Substitutions in a nanobody designed against DivK

The target is the two-component system cell cycle response regulator DivK from Sphingobacteriaceae.

Target sequence: MDSKTVLLFDDDIQILEVCTMILEFAGYTVVTSANVVDVVAQVTTANPDVIIMDNWIPDIGGIRATQLIKQHLKLVNIPVVYISANSNIEILSKEAGADCFLAKPFNIDQLEKVIGELITKC

Starting nanobody, numbered sequentially along the chain: ELQLVESGGGLVQAGGSLTVSCAASGRTTSGFNLGWSRQAPGKERELVAVILVSGRISYADTVKGRFTISRDNAKNTLYLQMNSLKPEDTAMYYCAALDLGPGRKKYWGQGTQVTVSG

Modelled complex:
């Protein structure tokens, strides 16, 4: 009944479109943003069940944006999946304080699995 | 209103090949993101292949390298070529479409059964 909401931060329009297709067909509501100009406000407005954060997103970047989310008392419990093509993604994810990471490129089932697991744990 | 009808399912031996088709009517699909989902008995429906309006294609890990999605806009038809079939591929296969216009309406076909024996 209740659709879970995924908030996706990535400035690559092709990634936004493919992830939206995958997640909408899996039954999620998807909200996208190409920037993190005011990430606390963006997350608060979207009220998501899970966040996907790209490492190379414009403005303050994915690490700092994730840190701001996790430092905010009302937002800290929203799980964050960190995404990147960087081979050091596990280290970057830990530095950001993200809950999980997903390396690019990823397949349909990899994305669905990570999101489903985080929503289920929360 | 868009209508999707799958065909081409059947019984095939493990290791074999099969192509399923999805004929669309009522509207052209050129403005839709398209895909194939499948549902095995007792399991949830899973998306296995997508082809976007842009031409970008993505596959599930379980079918990558074995399945090929394609679309023929002139025939208003979506295809899934399935090679190296395994018993685990046994499922009802559904054509899926996402309208990129307002409302982002989703459409499904009735499905075509693929059974892989052996």
């Amino acid at each position: 009944m209740d659709s879970k909401t995924v908030l996706l931060f990535d400035d690559d329009i092709q990634i936004l479109e493919v992830c939206t297709m995958i997640l909408e067909f899996a039954g999620y509501t998807v909200v996208t943003s190409a920037n993190v100009v005011d990430v606390v406000a963006q997350v608060t407005t979207a009220n998501p069940d899970v966040i996907i954060m790209d490492n190379w997103i414009p403005d303050i970047g994915g690490i700092r944006a994730t840190q701001l989310i996790k430092q905010h008392l009302k937002l800290v419990n929203i799980p964050v999946v960190y995404i990147s093509a960087n081979s050091n993604i596990e280290i970057l994810s830990k530095e950001a304080g993200a809950d999980c990471f997903l390396a690019k490129p990823f397949n349909i089932d990899q994305l669905e699995k990570v999101i489903g697991e985080l929503i289920t744990k929360c | 209103e868009l209508q999707l009808v799958e065909s081409g399912g059947g019984l095939v031996q493990a290791g074999g090949s099969l192509t399923v088709s999805c004929a669309a009517s009522g509207r052209t699909t050129s403005g839709f993101n398209l895909g194939w989902s499948r549902q095995a008995p007792g399991k949830e429906r899973e998306l296995v292949a997508v082809i976007l309006v842009s031409g970008r294609i993505s596959y599930a890990d379980t079918v990558k390298g074995r399945f090929t999605i394609s679309r023929d806009n002139a025939k208003n038809t979506l295809y899934l070529q399935m090679n190296s079939l395994k018993p685990e591929d046994t499922a009802m296969y559904y054509c899926a479409a996402l309208d990129l216009g307002p409302g982002r309406k989703k459409y499904w076909g009735q499905g075509t059964q693929v059974t892989v024996s052996g």

All structures and binding effects described here are inferred by computation rather than measured.

The first design applies L98P to CDR3 of the starting nanobody, where L98 rests against target M21 and F25. For binding to the target, L98P is predicted to be very harmful. The variant yields no reliable binding arrangement, so its contacts cannot be read. Proline probably both removes the reach of the side chain and constrains the loop backbone. The starting nanobody remains the parent sequence, the best so far and the basis for the next design.

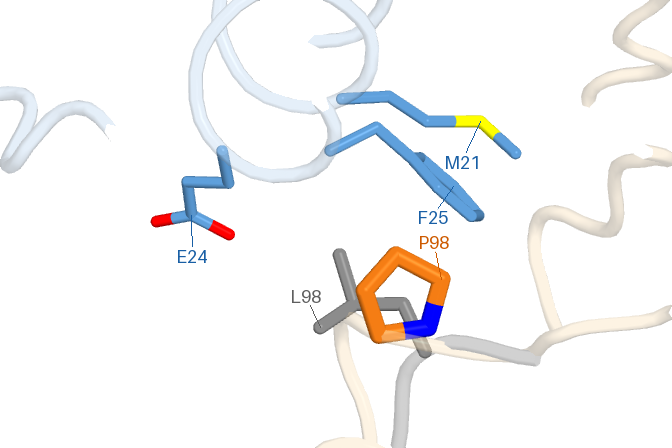
L98P is shown with the old side chain in gray, the new one in orange, and target M21, E24 and F25 in blue. The close-ups each come from a single predicted structure, whose polar contacts are dashed; the description keeps to bonds found in a majority of the models.

R56T+L100T changes R56 in CDR2, which hydrogen bonds to target Q14, and L100 in CDR3, which has no consistent partner. When the pair is applied, binding to the target should strengthen. T56 keeps the bond to Q14 and T100 also lacks a stable contact, so the contacts neither explain the gain nor assign it to one position. Both substitutions enter the parent sequence.

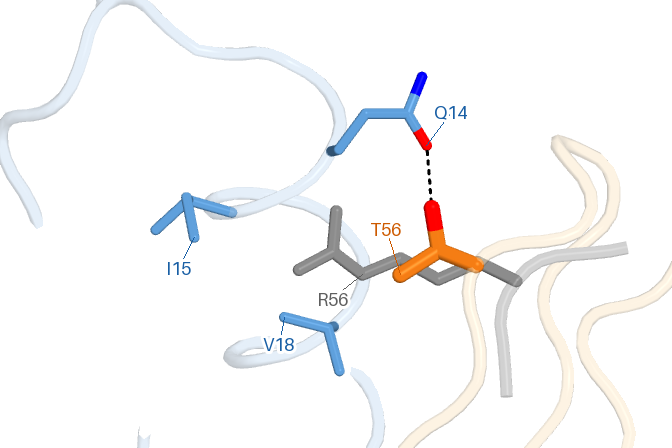
R56T is shown beside target Q14, I15 and V18.

T56S removes a methyl group from the threonine that bonds to target Q14. It is predicted to render the nanobody more potent at binding. S56 only grazes Q14, while R104 in CDR3 gains contact with target T20. The benefit may come from a small shift in how the nanobody sits, since the local contact does not account for it. S56 is carried forward.

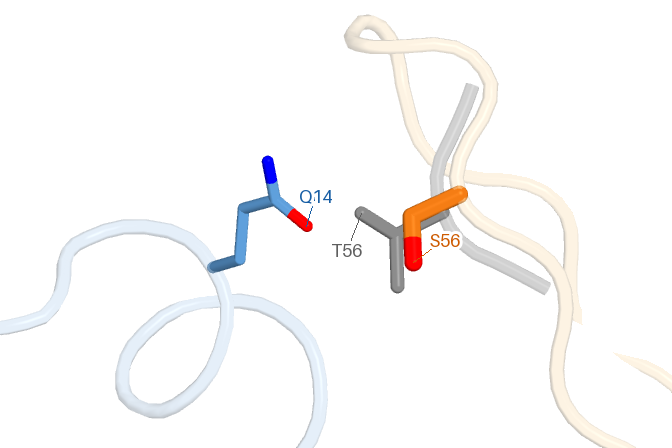
T56S is shown beside target Q14.

L98D places an acid where leucine lies against target T20, M21 and F25. For this variant, the predicted affinity declines sharply. D98 gives up that packing and sits near the negative charge of target E24. Binder K106 also loses its hydrogen bond to the E24 backbone, although binder L47 now reaches F25. Charge repulsion and poorer coverage of the target helix are the likely causes, and the parent sequence keeps L98.

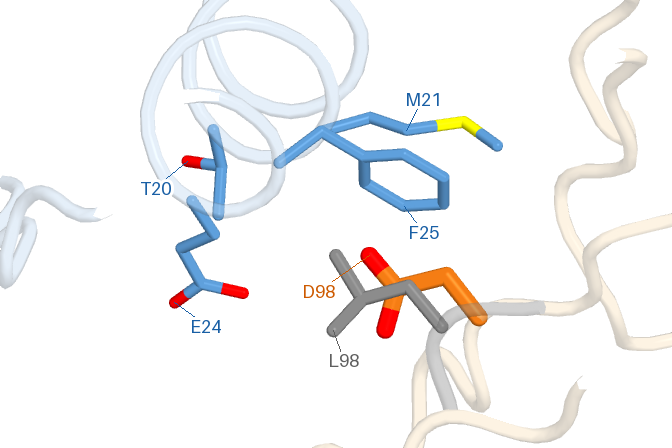
L98D is shown with target T20, M21, E24 and F25.

S54T+S56R replaces two CDR2 serines, each in slight contact with target Q14. For binding, the pair is predicted to be of little consequence. T54 stays at the margin, while R56 lies against Q14. This edge of the interface seems to accept side chains of quite different sizes, though opposing effects could also cancel. Neither substitution is kept.

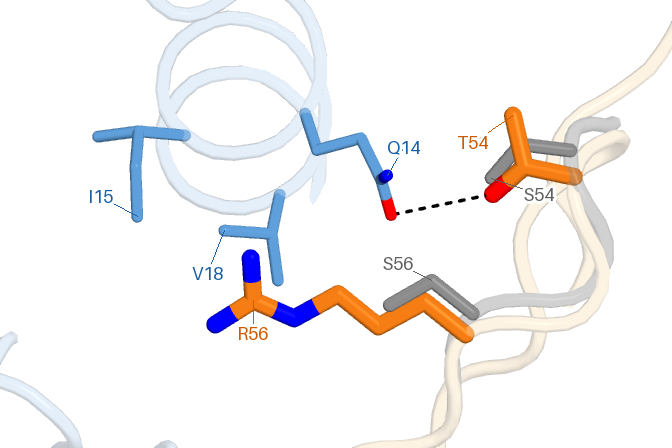
S54T+S56R is shown with target Q14, I15 and V18.

L52I alters a CDR2 leucine that contacts target E17 and V18. When it is applied, the hold on the target is expected to strengthen. I52 keeps both partners and adds target Q14. Elsewhere, binder N33 and L98 gain packing against target M21 and E24, respectively, while binder D61 loses packing against target D109. Branching at the beta carbon, next to the backbone, may fit this helical surface better. I52 joins the parent sequence.

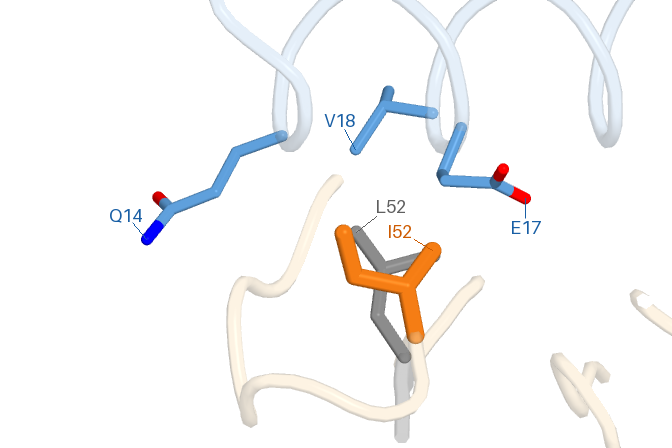
L52I is shown with target Q14, E17 and V18.

S58N+G101S changes S58 in CDR2, which brushes target V18 and I108, and G101 in CDR3, which makes no lasting contact. The pair leaves the nanobody about equally potent in predicted binding. N58 settles against V18 and I108 and hydrogen bonds to the backbone of target F106 and I108, but binder N33 loses its packing with target M21. New hydrogen bonds may bring little when they replace bonds to water. The parent sequence is unchanged.

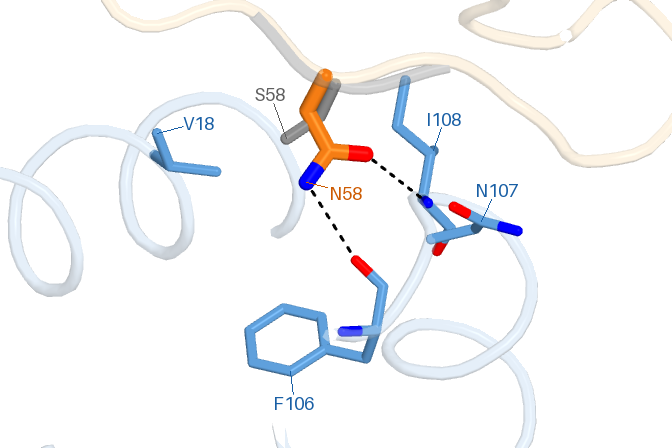
S58N is shown with target V18, F106, N107 and I108.

T100L restores the starting leucine where threonine lightly touches target E17. For this variant, the computed affinity declines. L100 finds no regular partner, binder N33 loses a hydrogen bond to E17, and binder L98 and R104 leave target T20, with R104 moving against target E24. Threonine may therefore help indirectly, by positioning its neighbors. This single substitution shows that position 100 matters in the predictions, and T100 stays.

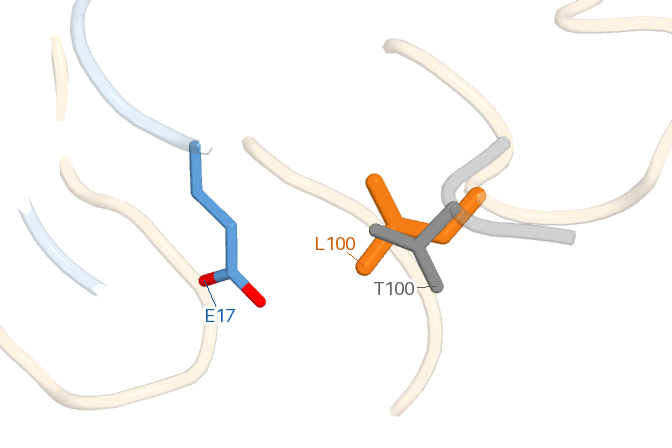
T100L is shown beside target E17.

I52R puts a long, charged side chain where isoleucine meets target Q14, E17 and V18. For binding, it is predicted to be severely harmful. No dependable complex is obtained. Although the acidic E17 is nearby, arginine is probably too large for a site that suits a compact residue. The parent sequence retains I52.

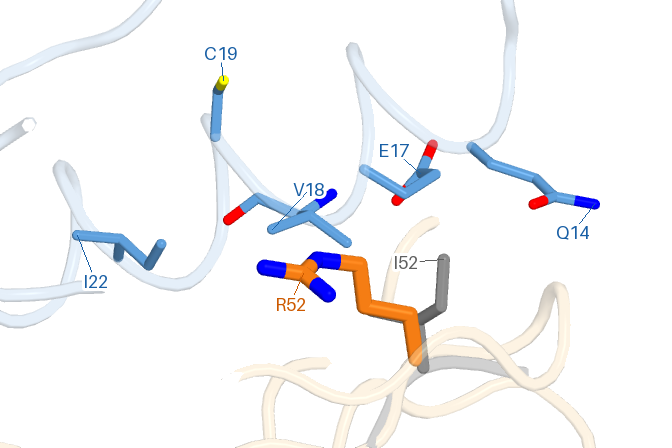
I52R, laid onto the pose of the earlier design, is shown with target Q14, E17, V18, C19 and I22.

V50I+A97Y enlarges V50 in CDR2, which sits against target M21, and A97 in CDR3, which skims target F25. When both are applied, binding should weaken greatly. I50 adds target I22 and I108 to its contacts, whereas Y97 has no stable target partner. Binder L98 loses packing with target T20 and E24, and binder R104 shifts from T20 to E24. Extra bulk at either position could be displacing CDR3, and the pair is set aside.

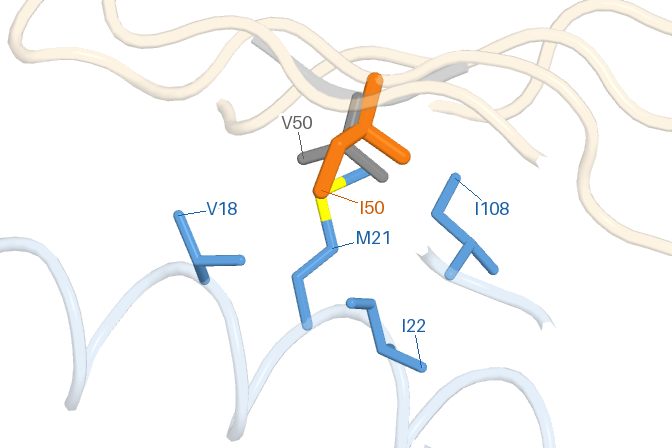
V50I is shown with target V18, M21, I22 and I108.

L98R+K106Y changes two CDR3 residues. L98 covers target T20, M21, E24 and F25, while K106 lies along E24 and F25 and hydrogen bonds to the E24 backbone. The pair is predicted to render the nanobody far less potent at binding. R98 forms a salt bridge with E24 and Y106 hydrogen bonds to it, but both leave F25, as does binder A96. Binder framework residues S37, R45 and L47 meet the ring instead. The new polar contacts apparently cannot replace the fit of CDR3 around F25, and neither substitution is retained.

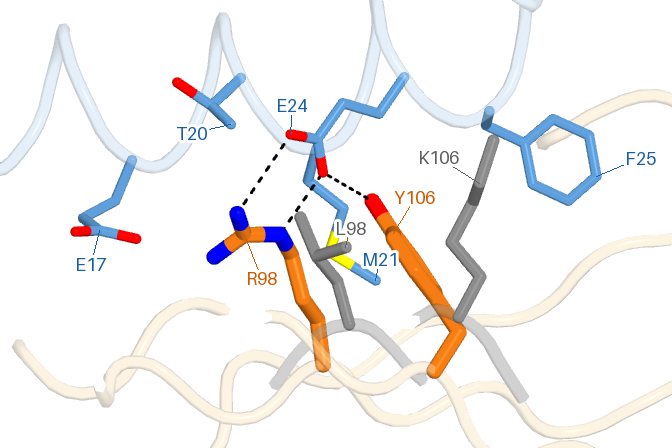
L98R+K106Y is shown with target E17, T20, M21, E24 and F25.

L98I+T100V alters the same leucine, along with the threonine that grazes target E17. For this variant, the modelled affinity declines steeply. I98 still contacts target M21 and F25 but misses T20 and E24, V100 remains marginal, and binder K106 loses its packing with F25. A beta-branched residue may lack the reach needed at position 98, although removing the T100 hydroxyl could also contribute. The parent sequence stands.

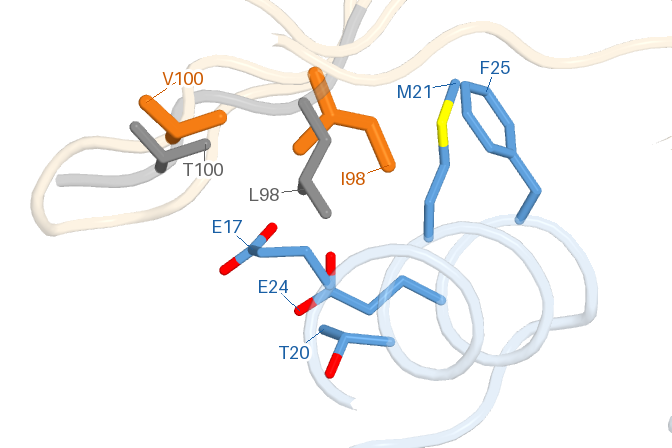
L98I+T100V is shown with target E17, T20, M21, E24 and F25.

R104Q+Y107W acts on the later part of CDR3. R104 leans on target T20 and hydrogen bonds to the backbone of V30 in a target strand, while Y107 just reaches target F25. For binding, the pair is predicted to be harmful. Q104 lies against target E24 instead, W107 stays peripheral, and binder N33 and L98 each lose some packing. Glutamine is plausibly too short to reach the strand, but its effect is not separated from that of W107. Both are dropped.

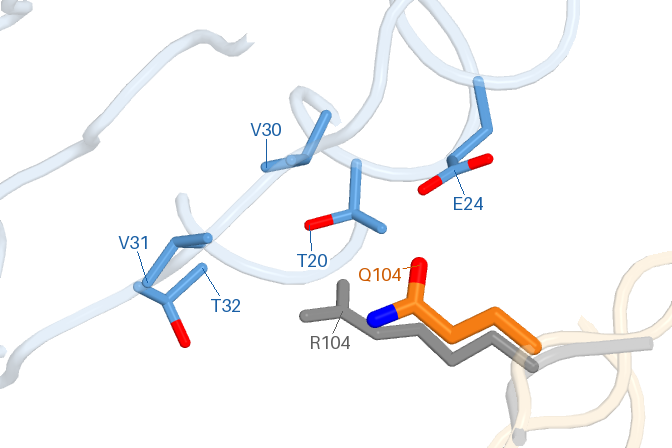
R104Q is shown with target T20, E24, V30, V31 and T32.

A96S+R104S replaces that arginine together with A96, a CDR3 residue set against target F25. When these are applied, association with the target should weaken. S96 still meets F25, but S104 has only a faint contact with target E24, and binder N33 loses its interactions with target E17 and M21. The result again suggests a role for the long arginine, though a hydroxyl beside the F25 ring may carry its own cost. The parent sequence keeps A96 and R104.

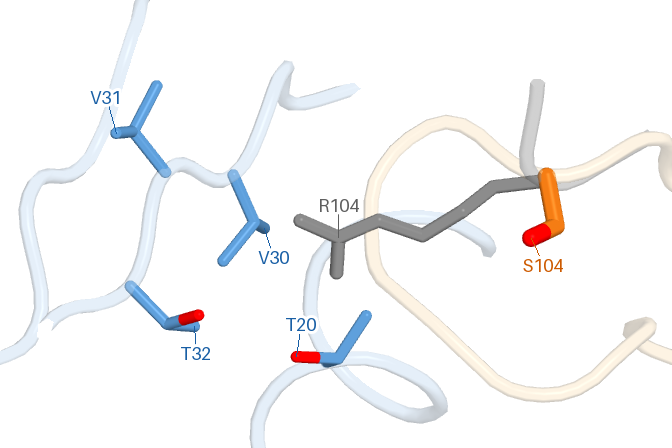
R104S is shown with target T20, V30, V31 and T32.

S54G removes a CDR2 side chain that now rests on target Q14. It is predicted to render the nanobody neither appreciably more nor less potent at binding. G54 scarcely contacts Q14, but the backbone of binder S56 gains a hydrogen bond to that residue, which may offset the loss. S54 remains in the parent sequence.

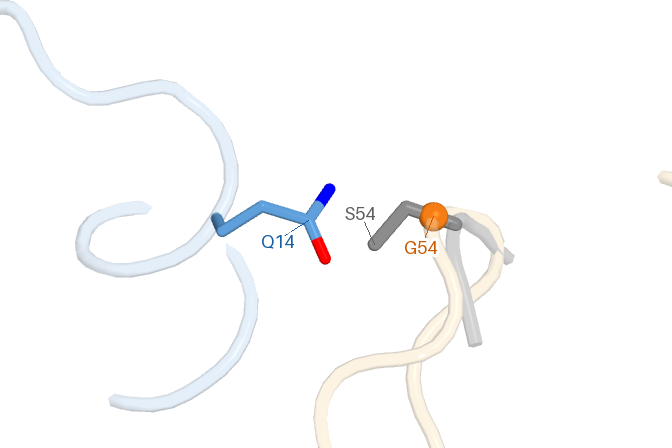
S54G is shown beside target Q14.

I52T+L98Q makes two hydrophobic positions polar. I52 contacts target Q14, E17 and V18, and L98 contacts target T20, M21, E24 and F25. For this variant, the predicted affinity improves. T52 stays against E17 and V18 and hydrogen bonds to E17. Q98 stays against M21 and F25 while bonding to E24 and the T20 backbone. Binder S54 also gains hydrogen bonds to E17, while binder N33 and S56 lose theirs to E17 and Q14, respectively. Both new residues appear to add polar interactions while preserving much of the packing, so neither can take sole credit. Both enter the parent sequence.

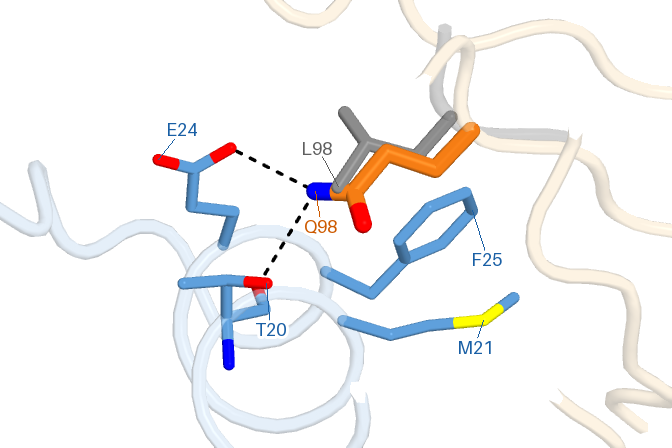
L98Q is shown with target T20, M21, E24 and F25.

V50I+K106M changes the valine against target M21 and the lysine that contacts target F25 and bonds to the target E24 backbone. For binding, the pair is predicted to be harmful. I50 spreads onto target V18 and I22, while M106 keeps F25 but lacks the amino group that made the bond. The F25 ring trades binder A96 and Q98 for framework S37 and L47. Either crowding at position 50 or the missing bond could shift the interface in this way. Neither substitution is adopted.

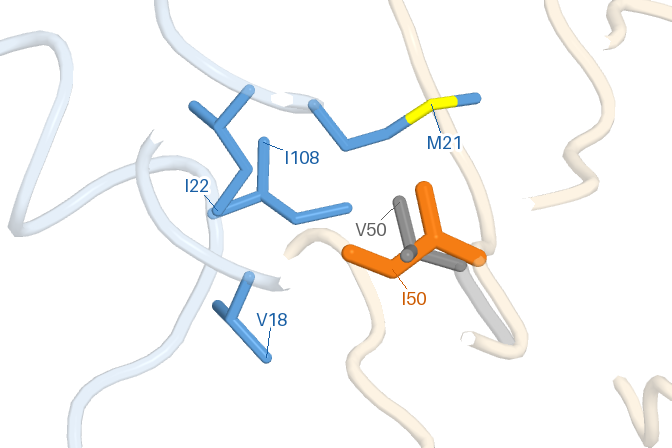
V50I is shown with target V18, M21, I22 and I108.

L34I+S54G changes L34 in CDR1, which lightly touches target M21, and S54, which now bonds to target E17 through both backbone and side chain. When the pair is applied, binding is expected to weaken. I34 remains marginal and G54 keeps only the backbone bond. Binder Q98 also loses its packing with M21, and binder R104 its bond to target V30. The serine hydroxyl, dispensable earlier, may matter now that it engages E17, although L34I could also be responsible. The parent sequence is retained.

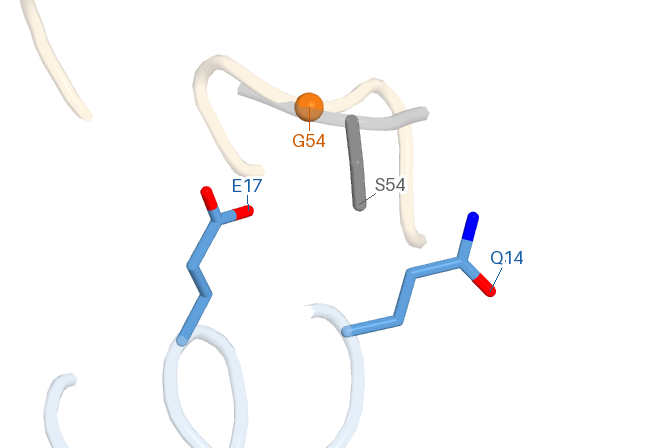
S54G is shown with target Q14 and E17.

The best design of the series is therefore the one produced by I52T+L98Q, which differs from the start by L52T+R56S+L98Q+L100T. It ranks far above the start in predicted binding, and its interface is modelled with confidence.

Final sequence: ELQLVESGGGLVQAGGSLTVSCAASGRTTSGFNLGWSRQAPGKERELVAVITVSGSISYADTVKGRFTISRDNAKNTLYLQMNSLKPEDTAMYYCAAQDTGPGRKKYWGQGTQVTVSG

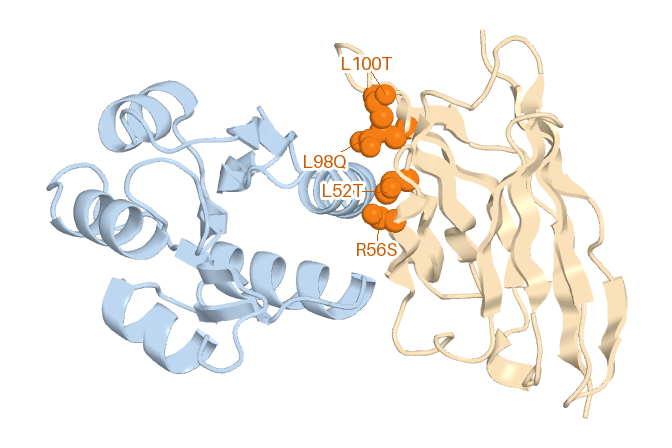
The final complex is shown with the target in pale blue, the nanobody in pale orange, and the side chains that differ from the start as orange spheres.

The predictions favor a binder that fits closely around target M21 and F25 and hydrogen bonds to the polar residues beside them. Binder A96, Q98, K106 and W108 surround F25, while N33, V50 and Q98 cover M21. Position 98 does best with an uncharged side chain of moderate reach, either leucine or, together with T52, glutamine. Long, basic side chains are favored at 104 and 106, where R104 forms a salt bridge with target E24 and reaches the V30 backbone, and K106 bonds to the E24 backbone.

Near target Q14, E17 and V18, the predictions favor a compact, beta-branched residue at binder position 52, with serine suiting 54 and 56 and threonine preferred to leucine at 100. On the other flank, binder L47 supplies hydrophobic contact with target I22 and I108, while binder S58, the Y59 backbone, D61 and K64 hydrogen bond along the target segment from F106 to D109.

The predictions most clearly disfavor proline or aspartate at 98 and arginine at 52. With less certainty, because the substitutions come in pairs, they also disfavor arginine or isoleucine at 98, added bulk at 50 or 97, and replacement of R104 or K106. Across the series, a new contact is not expected to help when it comes at the expense of the fit of CDR3 against the target helix.